The surface this binder covers is a patch of hydrophobic strand residues, bordered by loops rich in charged side chains. It belongs to a GP-PDE domain-containing protein from an unclassified Chloroflexota bacterium, and the sequence shown may be just one domain. The binder, a 75-residue miniprotein, meets it with its first helix, two strands and nearby loops. Every structure and outcome here is computed, and none is measured.

Target sequence: MLLGGHRGNPAEYPENTLASFRSAIELGVDLIECDVHRSEDGRLPVIHDHLLDRTTNGSGLVRDHTMDELQRFDAGTWKDARFKDERIPSIDEVLALARGKVGVAIEIKNLPLPYSGIEELVVEAVRGAEMMRDVVVISFDHRCIKRIGELEPEILTGVLEASRPVDVLRVMDDADADVFCPHWASIEPQTAAELHAAGKMIGVWTVDDAFSLAWSRALPANAIYTNKPREIRP

Starting binder: MEISEIILKKNPELKPFYEKALEKAVEEYGEDVLSSKKGKLIIVNVPVISNGKSIVLRLKVFKEDGKLVGILVVV

At the outset, binder Ile3 nestles against target Leu31, Val135, Val136 and Leu156, while binder Ile6 and Ile7 cover target Leu2. Salt bridges tie the binder to target Asp30, Arg133 and Asp178. A script picks the swaps, all in the binder, and each mutant is built on and compared with the running best, initially the starting design.

With p.Glu2Ser + p.Val74Lys, predicted affinity falls. Ser2 makes a backbone hydrogen bond to target Asp134 but gives up glutamate's salt bridge to Arg133, and binder Met1 lets go of target Val102. On the third strand, Lys74 reaches target His196, abandoning valine's contacts with Gly199, Lys200 and Met201. Either swap could be responsible.

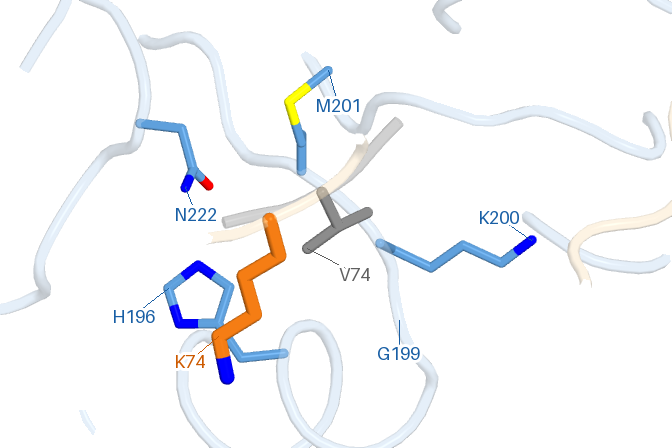
p.Val74Lys near target His196, Gly199, Lys200, Met201 and Asn222, with the old side chain gray, the new one orange and the target blue. Here and below, any dashes link polar atoms that lie close in one sampled model; only those that persist from model to model count as bonds in the text.

The mutant p.Ile55Trp + p.Val74Ala is expected to enhance affinity. Position 55, on the second strand, has no consistent target contact with either side chain. The small Ala74 sheds valine's packing and only grazes target Asn222. These contacts do not explain the gain, but both swaps enter the running best.

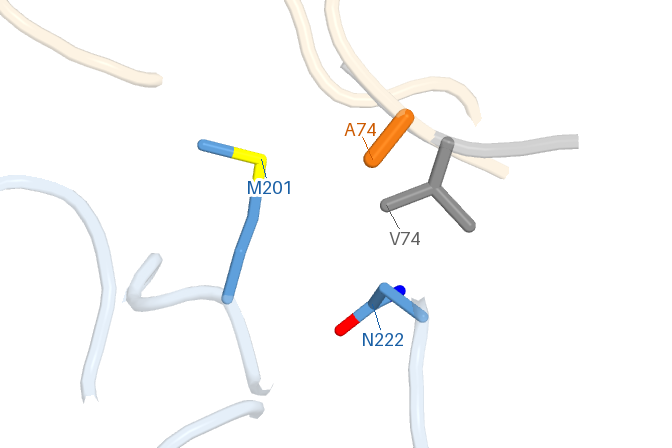
p.Val74Ala near target Met201 and Asn222, with the old binder laid onto the new pose.

Predicted affinity is higher with p.Ser4Thr + p.Val33Lys. Both positions lie in helices and make no lasting target contact before or after. Elsewhere, binder Val69 now meets target Arg133, and binder Ile71 adds Glu154 and Leu156, suggesting an indirect effect on how the third strand sits. Both swaps are carried forward.

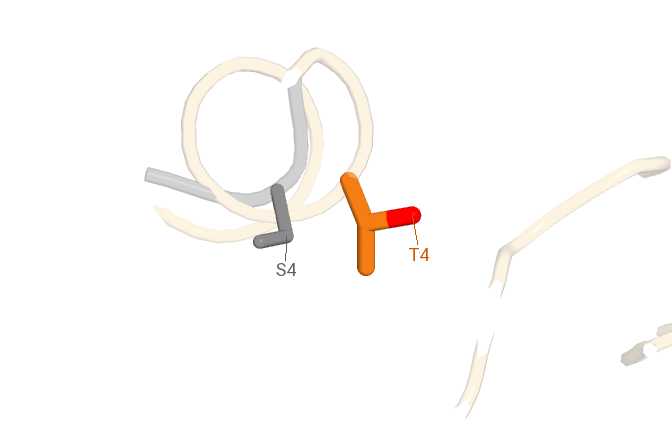
p.Ser4Thr, with no target residue close enough to draw.

For p.Ser35Asn + p.Ser50Arg, the modelled interface deteriorates sharply. Neither position, in the third helix and first strand respectively, engages the target in either version. Binder Leu41 loses target Pro153 and Glu154, while binder Lys38 picks up Pro153. A shift around the Leu41 loop may contribute, though its cause is unclear.

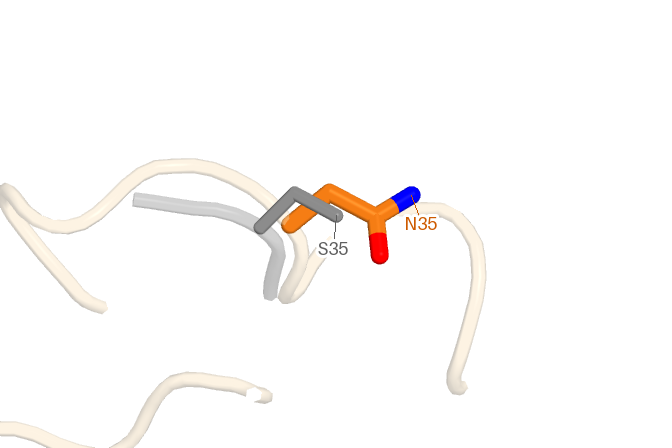
p.Ser35Asn, with no target residue near enough to show.

The pair p.Leu41Lys + p.Val73Lys is expected to reduce affinity. Lys41 gives up leucine's packing against target Pro153 and Glu154. Lys73 keeps valine's contacts with target Leu156 and Asp178 and adds a salt bridge to the latter, but binder Lys60 loses its own bridge to Asp178 and its hydrogen bond to Pro153. The new charge pair seems merely to replace an existing one.

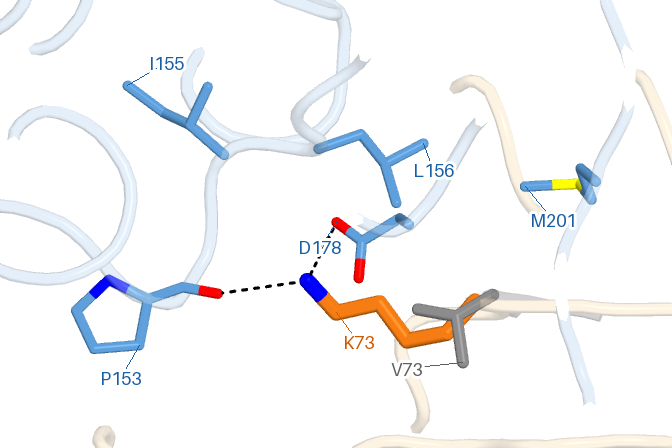
p.Val73Lys among target Pro153, Ile155, Leu156, Asp178 and Met201.

Predicted affinity is lower for p.Glu2Gln + p.Lys10Leu. Gln2 still rests on target Arg133 and removes a negative charge near Asp134, but cannot form the salt bridge. Leu10, in the first helix, trades lysine's bridge to target Asp30 for packing on Leu2. The added hydrophobic contact apparently does not repay the lost charge pairing.

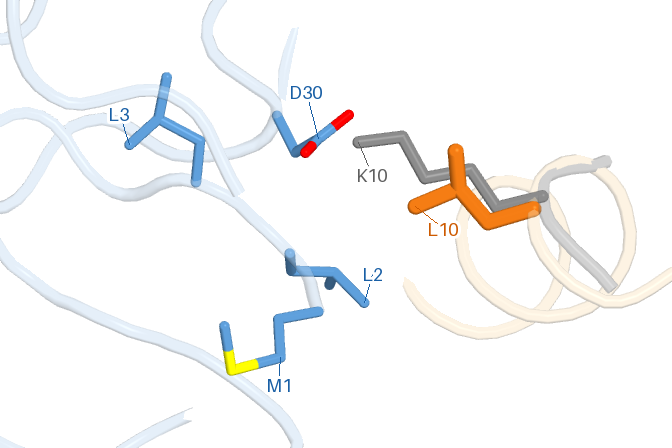
p.Lys10Leu beside target Met1, Leu2, Leu3 and Asp30.

With p.Glu2Ser + p.Phe62Lys, predicted affinity drops. As before, Ser2 exchanges the bridge to target Arg133 for a backbone hydrogen bond to Asp134, and binder Met1 releases target Val102, this time losing Asp134 too. On the second strand, Phe62 lies across target Arg133 and Glu154. Lysine pairs with the glutamate but sits near the like-charged arginine, a conflict the neutral ring avoids.

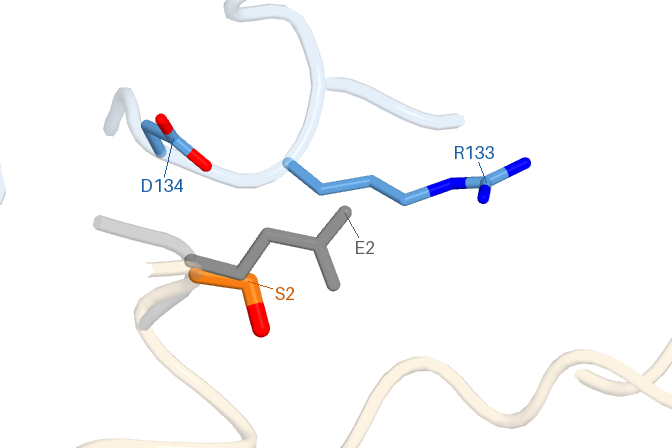
p.Glu2Ser next to target Arg133 and Asp134.

The swaps p.Glu64Leu + p.Ala74Ser bring a large fall in predicted affinity. Leu64, on the second strand, only brushes target Arg133, where glutamate forms a salt bridge. Ala74 touches target Gly199 and Lys200 in the running best, and serine keeps only Gly199. Binder Lys60 and Val73 also lose target Pro153 and Leu156 respectively, so the loosening appears to spread across both strands.

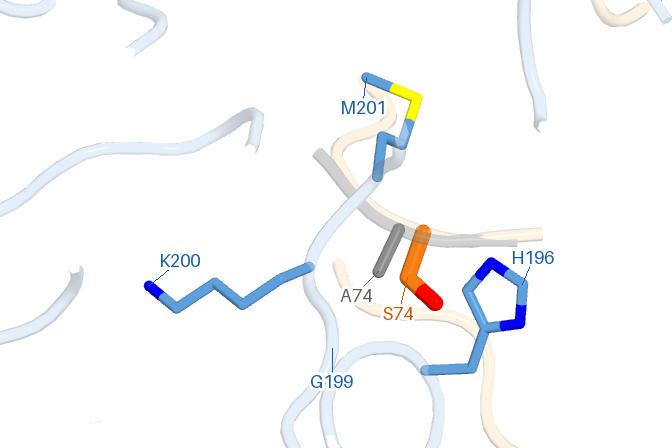
p.Ala74Ser near target His196, Gly199, Lys200 and Met201.

The modelled interface deteriorates severely with p.Arg58Gly + p.Leu72Glu. In the running best, Arg58 leans on target Gly199, and Leu72 lightly touches target Leu156 and Met201. The mutant has no reliable docking position, so its contacts cannot be read. Glycine may destabilize the second strand, and glutamate may be unwelcome beside those hydrophobic residues.

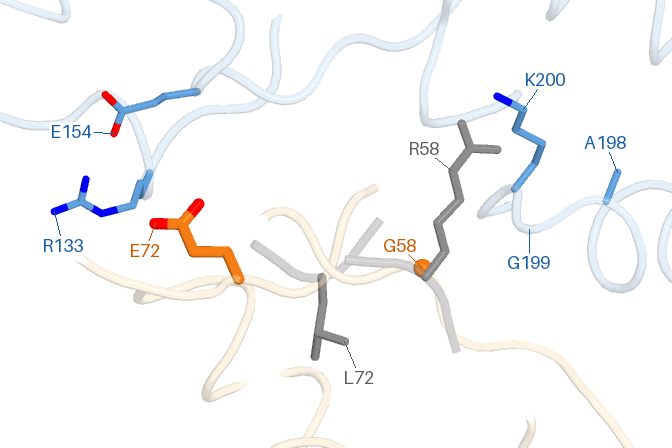
p.Arg58Gly + p.Leu72Glu laid onto the earlier design's pose, with target Arg133, Glu154, Ala198, Gly199 and Lys200.

Predicted affinity is much lower with p.Ile71Gln + p.Val73Tyr. Gln71 replaces isoleucine's packing on target Arg133, Glu154 and Leu156 with a hydrogen bond to the Glu154 backbone. Tyr73 keeps valine's partners, adds target Met201 and hydrogen-bonds to Asp178. Yet binder Ile6 loses target Leu2, and binder Leu41 loses Pro153 and Glu154. The new polar contacts seem a poor exchange for that packing.

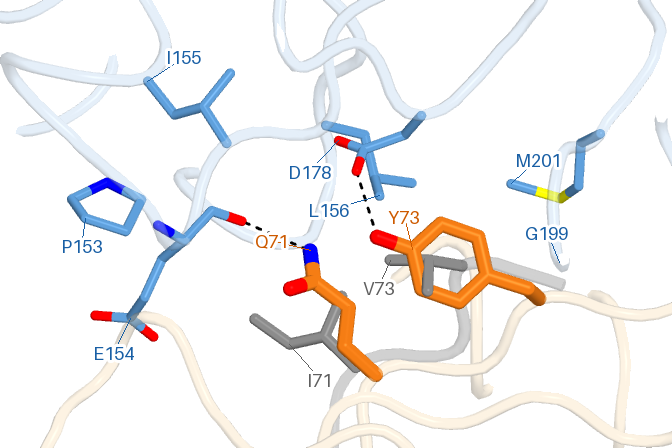
p.Ile71Gln + p.Val73Tyr with target Pro153, Glu154, Ile155, Leu156, Asp178, Gly199 and Met201.

The mutant p.Ile3Asp + p.Lys60Arg is expected to reduce affinity greatly. Ile3 normally occupies the hydrophobic patch, while Lys60 bonds to the backbone of target Pro153 and pairs with Asp178. No dependable pose emerges for the mutant. Arginine preserves the charge at position 60, so the likelier cause is an aspartate among greasy side chains and beside target Asp134.

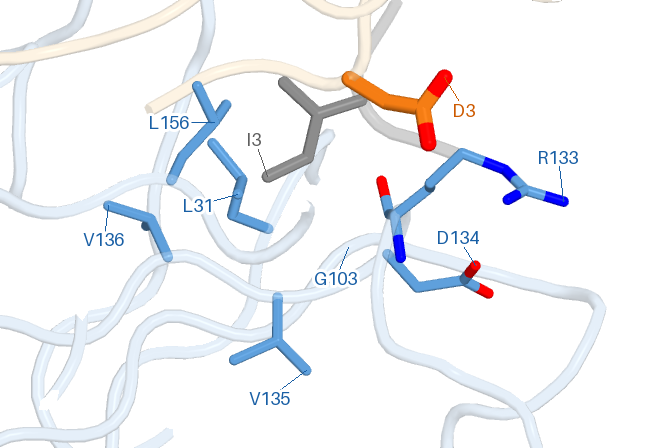
p.Ile3Asp laid onto the earlier design's pose, with target Leu31, Gly103, Arg133, Asp134, Val135, Val136 and Leu156.

With p.Lys10Ile + p.Val73Ile, predicted affinity falls steeply. Ile10 cannot reproduce lysine's salt bridge to target Asp30, and Ile73 adds bulk where valine meets target Leu156 and Asp178. The mutant cannot be placed with confidence, so the share due to lost charge or possible crowding is unknown.

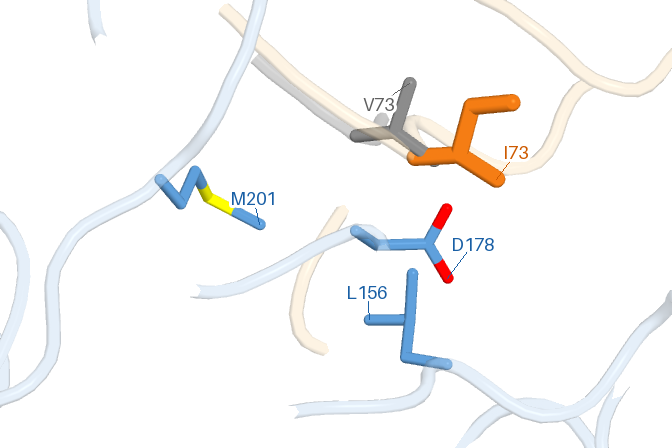
p.Val73Ile laid onto the earlier design's pose, beside target Leu156, Asp178 and Met201.

Predicted affinity is far lower for p.Ile3Tyr + p.Leu72Phe. Aromatic rings replace both the isoleucine in the hydrophobic patch and the leucine that skims target Leu156 and Met201. The binding pose becomes uncertain. One plausible reading is that shape matters here as well as hydrophobicity, and a rigid ring does not fit.

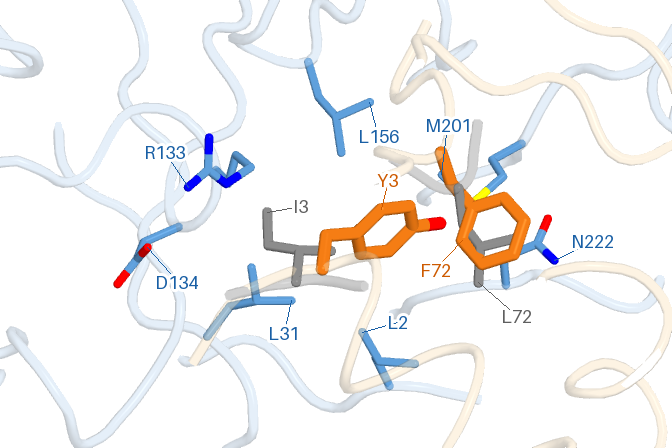
p.Ile3Tyr + p.Leu72Phe laid onto the earlier design's pose, with target Leu2, Leu31, Arg133, Asp134, Leu156, Met201 and Asn222.

For p.Ile6Val + p.Phe62Trp, the modelled interface deteriorates markedly. The shorter Val6 still reaches target Leu2 and Asp30. Trp62 keeps target Glu154 but loses phenylalanine's contact with Arg133, and binder Leu41 slips off Glu154. These modest changes only partly account for so large a decline.

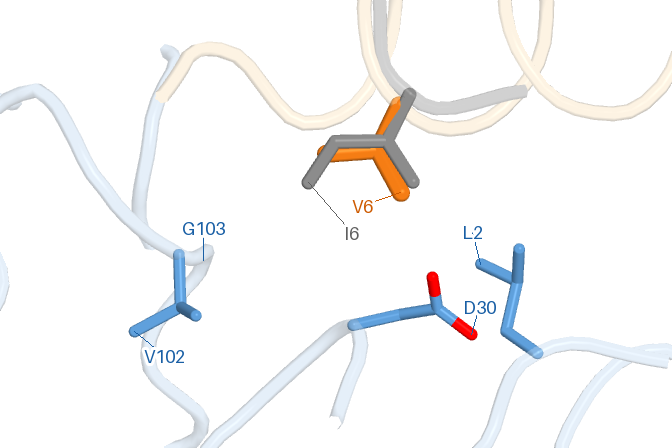
p.Ile6Val near target Leu2, Asp30, Val102 and Gly103.

With p.Ser50Arg + p.Lys63Ile, predicted affinity rises sharply. Neither strand position contacts the target consistently, before or after. However, binder Trp55 now packs against target His196 and Pro220, and binder Val56 forms a backbone hydrogen bond with His196. Binder Lys60 loses its bridge to target Asp178, and binder Ile71 leaves Leu156.

Isoleucine favors strands and may help the second strand settle against the target. Arg50 also appears in the much poorer mutant with Asn35, so its partner swap seems to matter, though neither is tested alone. Both swaps join the running best.

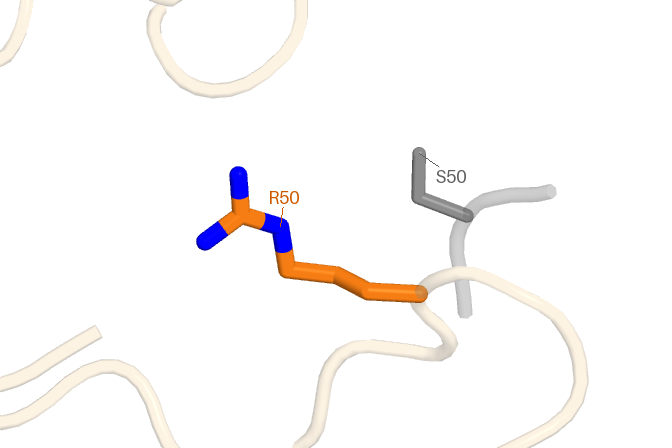
p.Ser50Arg, with the old binder laid onto the new pose and no target residue close enough to draw.

The pair p.Ile3Arg + p.Ile71Thr is expected to reduce affinity drastically. Arginine brings a long, charged side chain to the hydrophobic patch, near target Arg133. Threonine puts a smaller, polar group where Ile71 packs on target Arg133 and Glu154. No trustworthy pose results, plausibly because hydrophobic packing is lost at both sites.

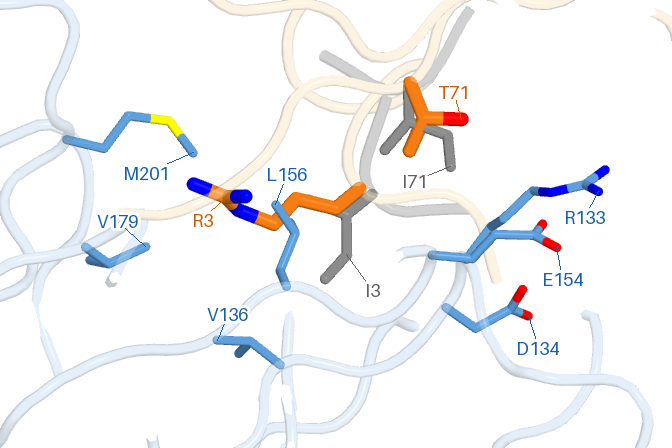
p.Ile3Arg + p.Ile71Thr laid onto the earlier design's pose, with target Arg133, Asp134, Val136, Glu154, Leu156, Val179 and Met201.

The overall best carries p.Ser4Thr + p.Val33Lys + p.Ser50Arg + p.Ile55Trp + p.Lys63Ile + p.Val74Ala. Its interface is modelled with confidence, and its predicted affinity is far higher than that of the start.

Final binder: MEITEIILKKNPELKPFYEKALEKAVEEYGEDKLSSKKGKLIIVNVPVIRNGKSWVLRLKVFIEDGKLVGILVAV

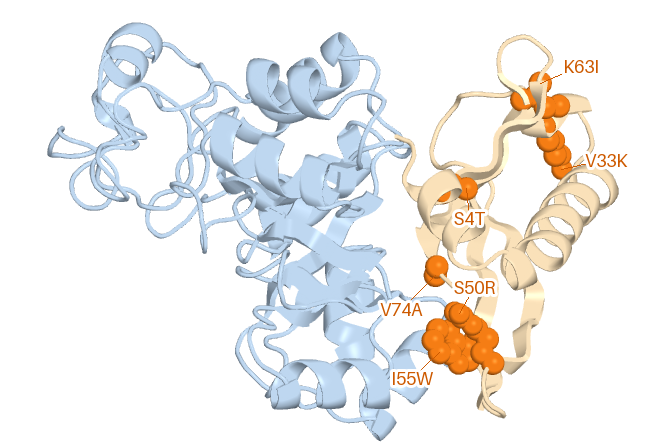
The whole final complex, with the target pale blue, the binder pale orange and side chains that differ from the start as orange spheres.

Because the swaps come in pairs, lessons about single positions are inferences. The predictions favor a branched hydrophobic side chain at binder position 3, seated against target Leu31, Val135, Val136 and Leu156, with Ile6 and Ile7 covering target Leu2. They also favor binder Leu41, Phe62 and Ile71 along the target's Arg133, Pro153 and Glu154 rim, and a compact Val73 against Leu156. Around this packing, they prefer binder Lys10 facing target Asp30, and Glu2 and Glu64 near target Arg133, although of those glutamates only Glu64 retains its salt bridge in the final model. At the other edge, the best model has binder Trp55 and Val56 engaging target His196, and a small Ala74 beside Gly199 and Lys200.

The predictions argue against charged or aromatic residues at binder positions 3 and 72, polar residues at 71, extra bulk at 73, and removing the charges at 2, 10 and 64. They also favor exploring positions away from direct contact, since every improving mutant includes one, while leaving the core packing intact.